Side-chain swaps in a nanobody directed at a DUF3562 domain-containing protein

The target is a DUF3562 domain-containing protein, represented by this sequence: MADRAREDEAIHGVVERLTDDLSATRSPAEVEAAVAKAHASFTGRPVREFVPVLVERKARALLSDSRAGQ

The binder, a nanobody, starts from this sequence: QVQLVESGGGLVQPGGSLRLSCAASGFTFSSYSMNWYRQVPGQGLEWVTSITRKGTAFYADSVKGRFTVSRDNPKSTVSLQMNSLKPEDTGVYYCMARHVYYYGDSHWGQGTQVTVSS

The predicted pose of the binder on its target:
């Protein structure tokens, strides 16, 4: 219970950081969608401690992919 | 020492407005995103809104279009303008500061009561 609340708080932090970091090239909505997609990809992970770090890394990759339009 | 002090809560009729304020001290305010959470009676803590260091705001679906968050970094304050208030907005509203680089580095206020009732 407490671990999910802490994870959700950390995911809010990922969105906040990426939004500011990528503000020149990505909208807040694009950042939110990428983070949500990345977060969903770790749903089945039994060990959750590093999920926010992994989510941030994956979301950055999704948002940096110049092939998104293809 | 770190301190976040909420103010501006009170009793208001449905459809009314309130403006909450949160005054911060004891830490580098501009290095933190600012957040509002609320505790609804009988329910868990619910995220309401966040505002990034650069001023980009995010809102829960339940409050979009009615609430507006803002921050004043020189004054170390964050504000929440709440319009078109509904009984379901009733709760204790907490200000929270999250450090953008250090996971788990967060500071919480004591809360301010908002009651929306006829």
């Amino acid at each position: 219970m407490a671990d999910r609340a802490r994870e959700d708080e950390a995911i809010h932090g990922v969105v906040e950081r990426l939004t500011d970091d990528l503000s020149a090239t990505r909208s807040p909505a694009e950042v939110e969608a990428a983070v949500a997609k990345a977060h969903a990809s770790f749903t089945g992970r039994p060990v959750r401690e590093f999920v926010p770090v992994l989510v941030e890394r994956k979301a950055r990759a999704l948002l940096s992919d110049s092939r998104a339009g293809q | 020492q770190v301190q976040l002090v909420e103010s501006g809560g009170g009793l208001v009729q449905p459809g009314g407005s309130l403006r909450l304020s949160c005054a911060a001290s004891g830490f580098t305010f501009s290095s933190y995103s600012m957040n509002w959470y609320r505790q609804v009676p009988g329910q868990g803590l619910e995220w309401v809104t966040s505002i990034t260091r650069k001023g980009t705001a995010f809102y829960a679906d339940s409050v979009k279009g009615r609430f507006t968050v803002s921050r004043d970094n020189p004054k170390s304050t964050v504000s929440l303008q709440m319009n078109s208030l509904k009984p379901e907005d009733t709760g204790v509203y907490y200000c929270m500061a999250r450090h953008v680089y250090y996971y788990g580095d967060s500071h919480w206020g004591q809360g301010t009561q908002v009651t929306v009732s006829s």

Nothing here rests on measurement, as every structure and every outcome is a computed prediction.

The first variant carries S33D in the binder's CDR1 and is predicted to be strongly deleterious. S33 hydrogen-bonds to target E16 and rests against it, whereas the variant cannot be placed on the target with confidence. A likely cause is that aspartate replaces a hydrogen-bond donor with a negative charge beside another carboxylate. The starting design remains the incumbent, the best design so far.

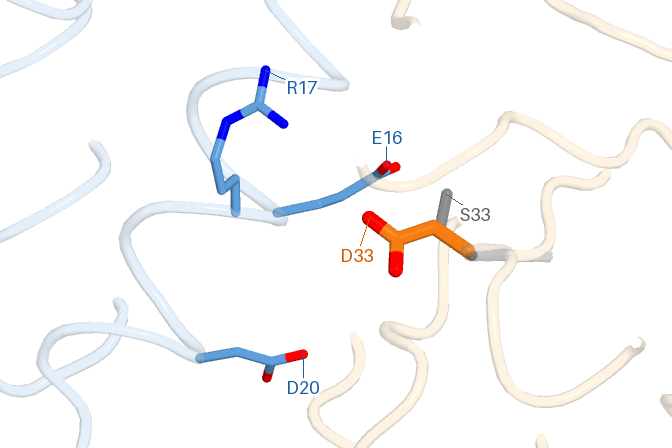
S33D is overlaid on the earlier pose near target E16, R17 and D20, with the old side chain in gray, the new one in orange and target residues in blue. The close-ups each come from a single predicted structure, whose polar contacts are dashed; the text follows the consensus of the predictions, so the two can differ.

The swap S50Y, in CDR2, is predicted to impair binding severely. S50 supplies another hydrogen bond to target E16, and with tyrosine no reliable complex emerges. Tyrosine keeps a hydroxyl but holds it at the end of a large ring, probably too far out to do the same job. The incumbent stands.

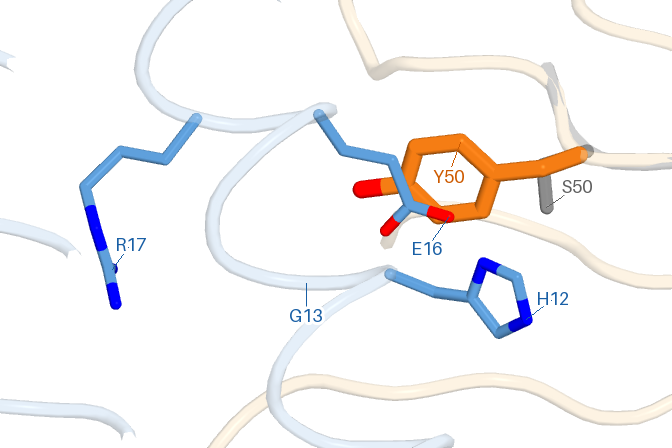
S50Y is overlaid on the earlier pose beside target H12, G13, E16 and R17.

The variant S31D/V100D/S106R is predicted to be beneficial. In CDR3, D100 keeps the backbone hydrogen bond that valine makes to target R17 and adds a salt bridge to it. S106 has no lasting contact, but R106 reaches target E9 and pairs with it, despite lying against the like-charged target R6. Position 31, in CDR1, has no steady partner before or after. The new charge pairs plausibly account for the gain, although the share of each swap is unknown. All three pass into the new incumbent.

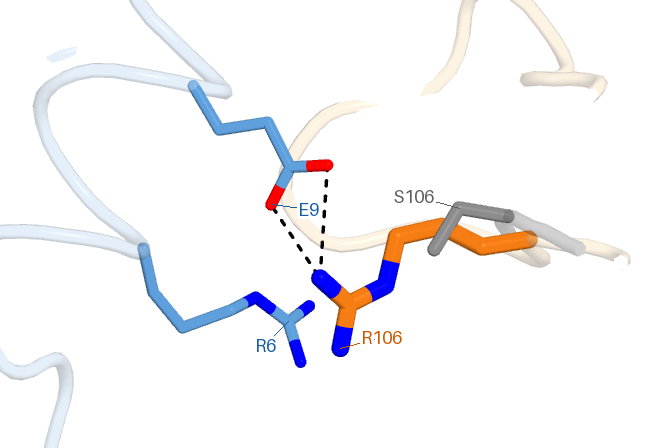
S106R is shown with target R6 and E9.

With S33F/R53Y/D100N, the binder is far less likely to bind, by the model. In the incumbent, S33 hydrogen-bonds to target E16, the backbone of CDR2 residue R53 bonds to target D20, and D100 pairs with target R17. The variant has no dependable placement. A ring crowding E16 and the loss of the charge facing R17 are both reasonable suspects, and none of the swaps is kept.

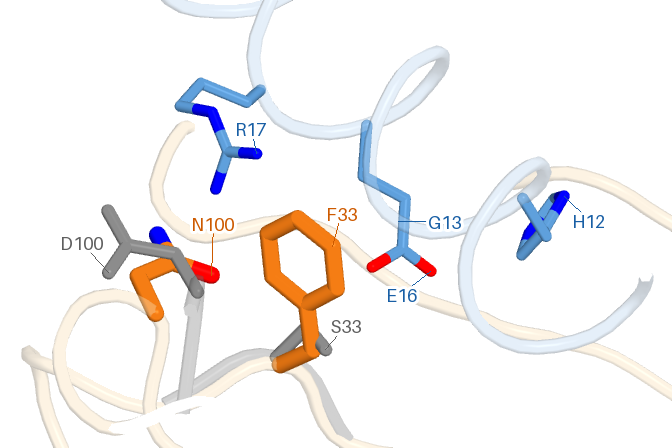
S33F and D100N are overlaid on the earlier pose near target H12, G13, E16 and R17.

N35P, at the end of CDR1, is predicted to improve binding. Asparagine and proline both only graze target E16, so direct contact does not explain the result. Elsewhere, binder S50, M96 and R98 settle against target E16, E9 and G13, respectively, while binder S50 and F58 lose contacts with target H12. Proline may subtly reshape the surface that carries these residues. The variant becomes the incumbent.

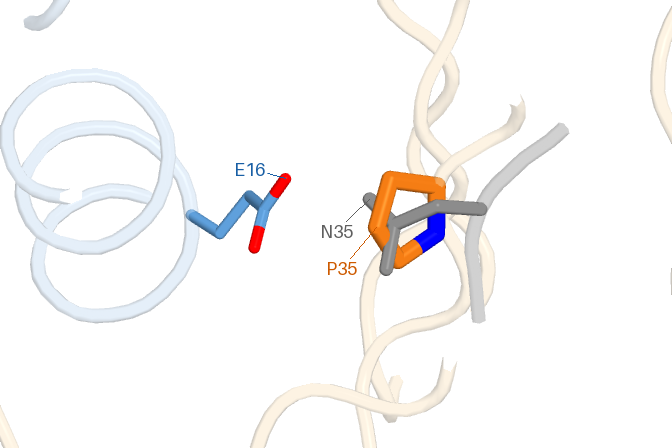
N35P is shown with target E16.

The combination S33W/P35Q/R106H is predicted to be highly deleterious. It removes the serine hydroxyl bonded to target E16, the newly adopted proline and the arginine paired with target E9, and the model finds no convincing arrangement of the two proteins. Tryptophan may be too large for its site, and histidine is short and mostly uncharged, but the blame cannot be divided. The incumbent is unchanged.

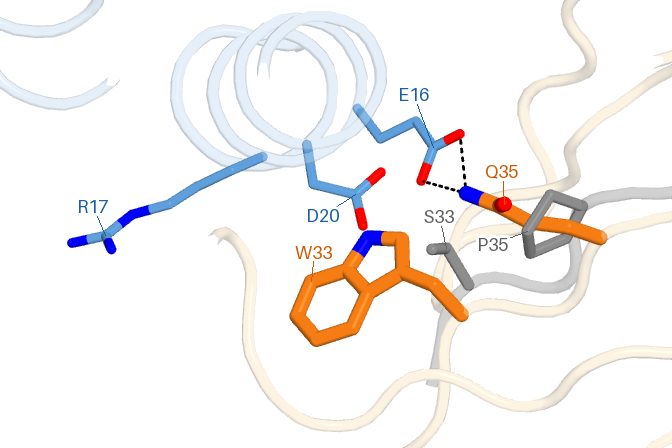
S33W and P35Q are shown with target E16, R17 and D20.

S50H makes binding much less likely, by the model, and is discarded. Where serine nestles against target E16 and bonds to it, histidine yields no trustworthy complex. Histidine and tyrosine can both donate a hydrogen bond, so their shared result suggests that position 50 also demands a small side chain.

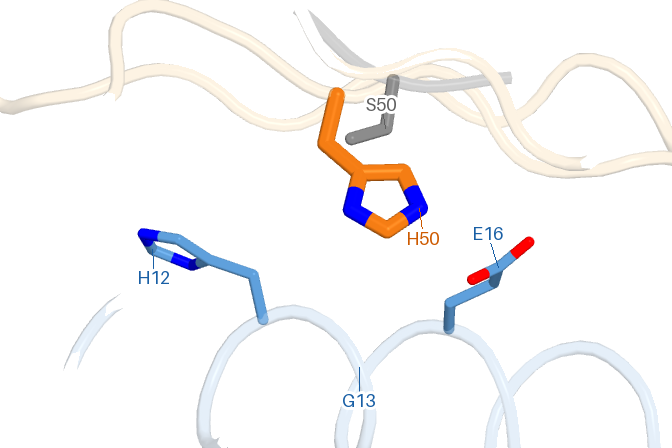
S50H is shown with target H12, G13 and E16.

For S50H/K54N/Y102L, the prediction is a large impairment of binding. Besides the bond from S50 to target E16, the swaps touch K54 in CDR2, which bonds to and lies against target D20, and Y102 in CDR3, which covers target P52 and V53. The variant's position on the target is uncertain. Since S50H alone does great damage, little can be learned about its two companions, and all are dropped.

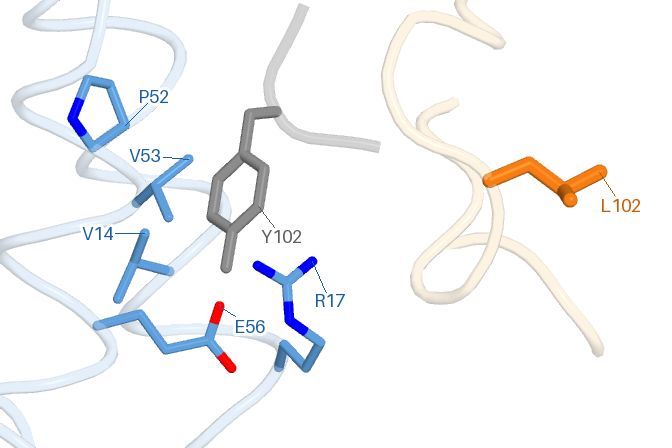
Y102L is overlaid on the earlier pose near target V14, R17, P52, V53 and E56.

S33D, now made in the current incumbent, is predicted to be strongly deleterious. Here the aspartate gives up serine's contacts with target E16 and forms a salt bridge with target R17. Binder K54 gains a salt bridge to target D21, but binder R53 loses its hold on target D20 and comes close to the positive R17. The new charge pairs apparently cannot make up for the disturbed network around E16 and D20, and serine stays.

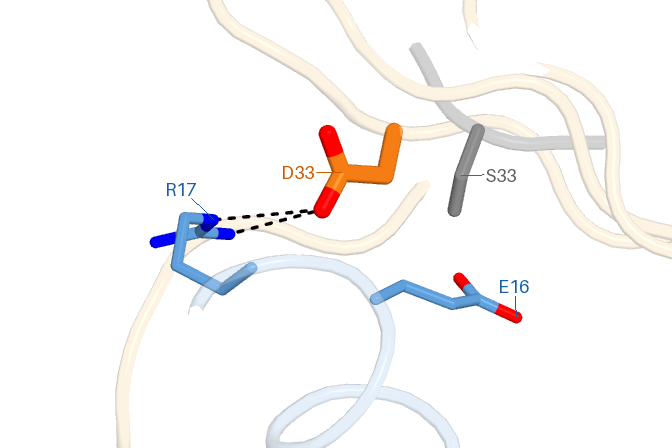
S33D is shown with target E16 and R17.

The swap R106Q is predicted to impair binding. Arginine lies along target E9 and forms a salt bridge with it, while the shorter, neutral glutamine hardly reaches it. Binder Y101 gains a contact with target R17, evidently without compensating. This single swap supports the view that R106 contributes in its own right, and the incumbent retains it.

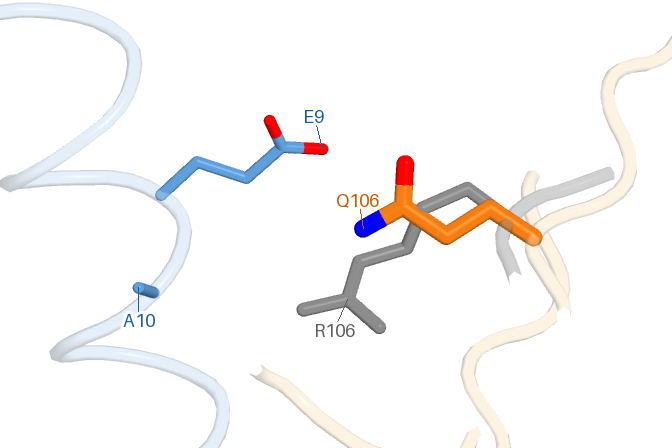
R106Q is shown with target E9 and A10.

R53H leaves the binder far less likely to bind, by the model. In this incumbent, R53 forms salt bridges with target D20 and D21 as well as its backbone hydrogen bond to D20. The histidine variant cannot be positioned reliably, perhaps because it lacks the reach and steady positive charge that suit this acidic patch. Arginine is kept.

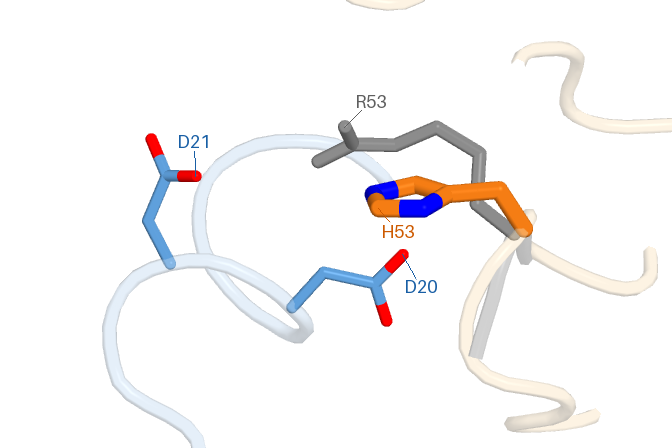
R53H is overlaid on the earlier pose beside target D20 and D21.

A lysine in CDR1, S33K, is predicted to impair binding greatly. It still touches target E16, but it forms no salt bridge there and hydrogen-bonds to the backbone of target G13 instead. Binder R98 loses its contact with G13, and binder M96 its contact with target E9. With either charge disfavored, position 33 seems to need a short, neutral donor, and S33 remains.

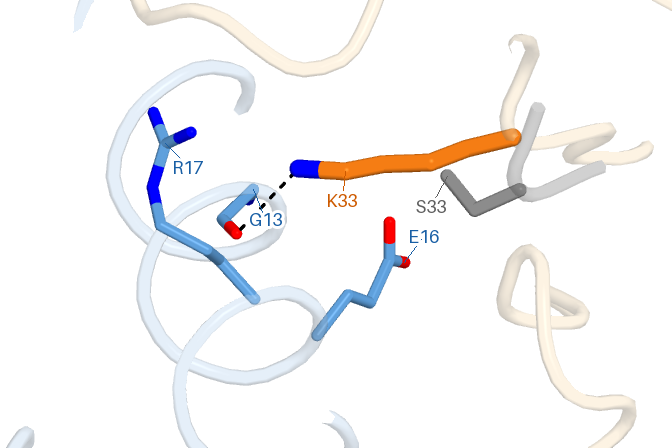
S33K is shown with target G13, E16 and R17.

P35L is predicted to be severely deleterious. Proline only brushes target E16 and leucine makes no persistent contact, yet the binder shifts on the target. Binder S33 loses its hydrogen bond to E16 and binder R53 its backbone bond to target D20, though other contacts form. Position 35 therefore appears to act indirectly, through the seating of the binding surface. The incumbent keeps proline.

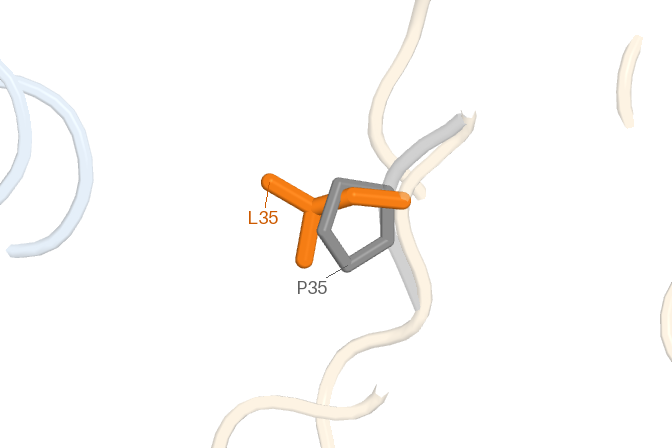
P35L is shown with the old binder overlaid on the new pose and no target residue near enough to draw.

By the model, the R53P variant is much less likely to bind. Arginine's links to target D20 and D21 give way to a complex too uncertain to interpret. Proline has neither a charge nor a backbone amide hydrogen, and it restricts the shape of the loop, any of which could matter here. The swap is not adopted.

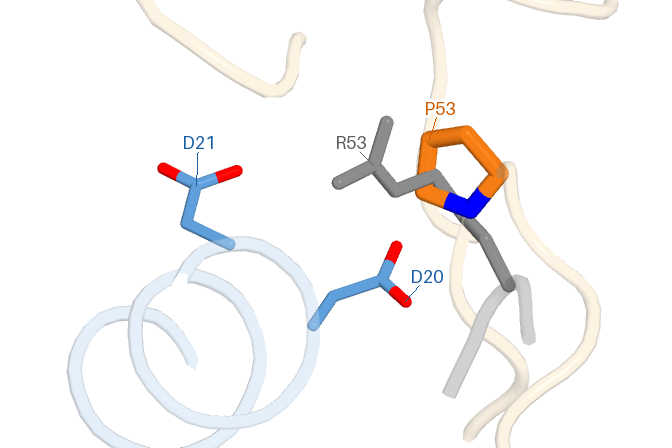
R53P is shown with target D20 and D21.

R98W, in CDR3, is predicted to impair binding sharply. Arginine lies over target G13 and forms salt bridges with target E9 and E16, about a helical turn to either side. Tryptophan preserves the contact with G13 but neither bridge, and binder R106 ends up near the like-charged target R6. Covering the glycine is apparently not enough, so R98 stays.

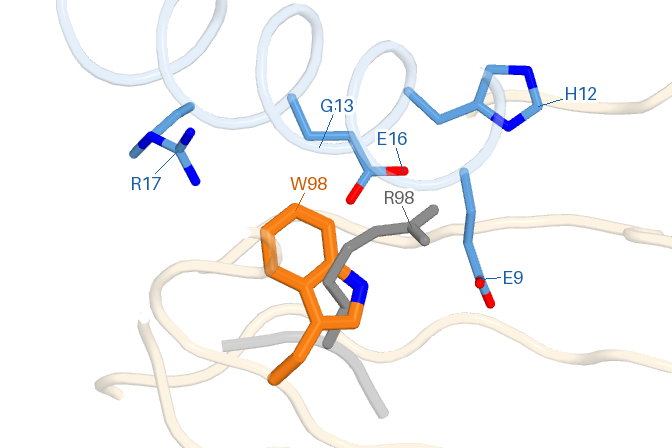
R98W is shown with target E9, H12, G13, E16 and R17.

The CDR2 swap F58L is predicted to be beneficial. Phenylalanine spreads across target V15, T19, P28 and E32, whereas the smaller leucine rests against target E16. Across the interface, binder Y101 gains contacts with target G13, V14 and R17. There are losses too, including the salt bridge from binder R53 to target D20 and the backbone bond from binder D100 to target R17. The smaller side chain may let CDR3 sit more closely, though the contacts do not settle the cause. This variant becomes the incumbent.

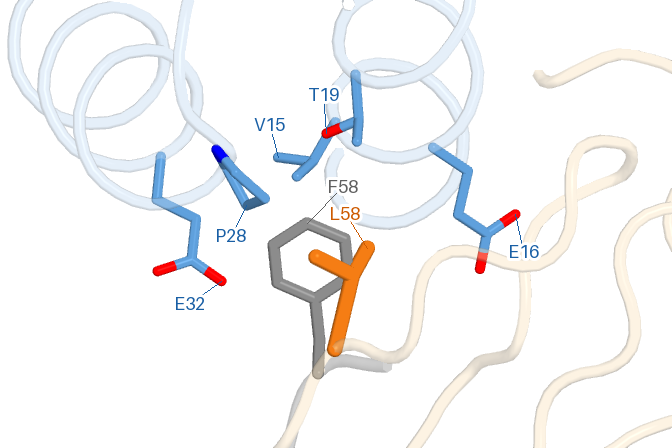
F58L is shown with target V15, E16, T19, P28 and E32.

With R98G, binding is less likely, by the model. Glycine gives up the salt bridges to target E9 and E16 and the contact with target G13. Binder Y37 now touches E9, but binder M96 no longer does, and binder Y101 loses target V14 and P52. As both a bulky residue and a minimal one fall short, arginine's long, charged side chain is probably what counts. The incumbent holds.

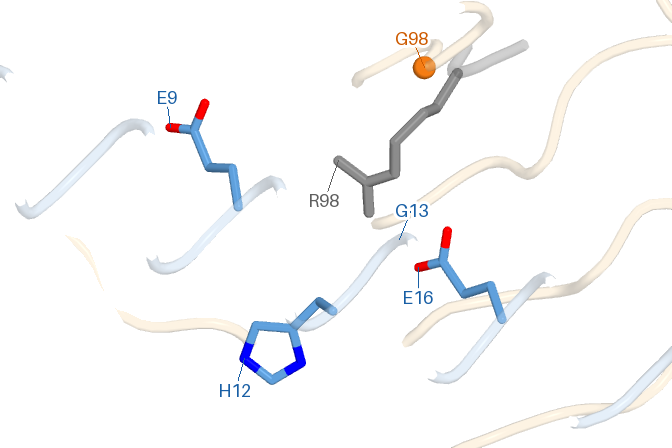
R98G is shown with target E9, H12, G13 and E16.

K54Y is predicted to be deleterious. Tyrosine still lies against target D20 and bonds to it through the binder's backbone, but lysine's additional hydrogen bond to the backbone of D20 disappears. Binder Y101 also loses contact with target V53. The flexible amine may reach an acceptor that the rigid ring cannot, and lysine is retained.

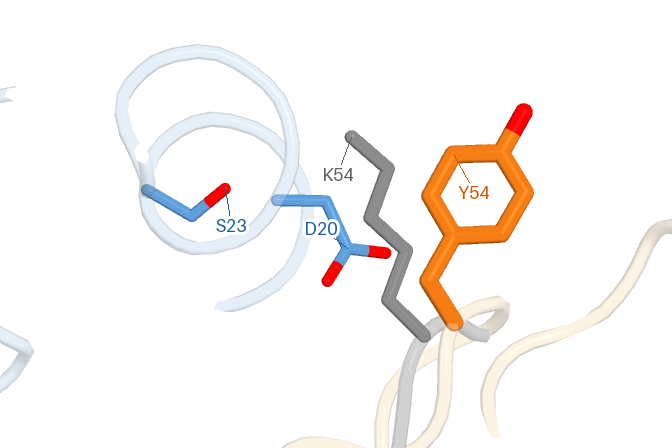
K54Y is shown with target D20 and S23.

The best design overall carries S31D/N35P/F58L/V100D/S106R. By the model, it is far more likely to bind than the starting design, and its interface is predicted with confidence.

Its sequence is: QVQLVESGGGLVQPGGSLRLSCAASGFTFSDYSMPWYRQVPGQGLEWVTSITRKGTALYADSVKGRFTVSRDNPKSTVSLQMNSLKPEDTGVYYCMARHDYYYGDRHWGQGTQVTVSS

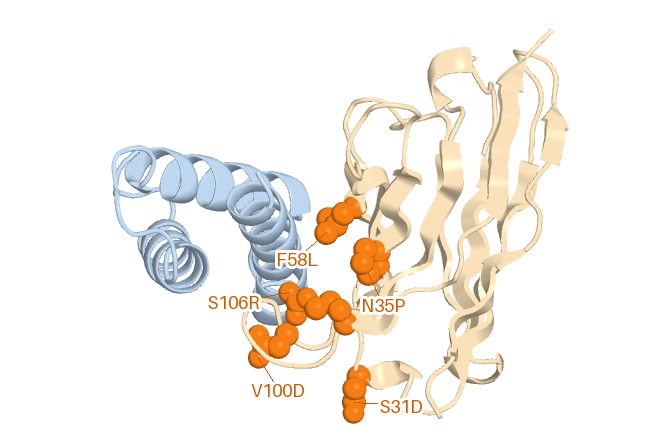
The whole final complex is shown with the target in pale blue, the binder in pale orange and the side chains that differ from the start as orange spheres.

The predictions favor a binder that complements a largely acidic helical face of the target, centered on E16. That glutamate is best met by small, neutral hydrogen-bond donors at binder positions 33 and 50, and by an arginine at 98 that also reaches target E9. A second arginine at 106 pairs with E9, and an aspartate at 100 pairs with target R17, although the aspartate's benefit is never isolated. Around target D20, the favored CDR2 offers hydrogen bonds from T52 and the loop backbone, with long, basic side chains at 53 and 54.

Around this polar core, the model prefers leucine to phenylalanine at binder position 58, and proline to asparagine or leucine at 35. Binder W47 rests on target H12, while binder Y101 stretches from target A10 and V14 across to P52, V53 and E56, though neither binder residue is varied. The predictions argue against bulk at 50, charge or probably bulk at 33, and removal of the basic side chains at 53, 54, 98 or 106. They favor added salt bridges only where the hydrogen bonds to target E16 and D20 remain in place.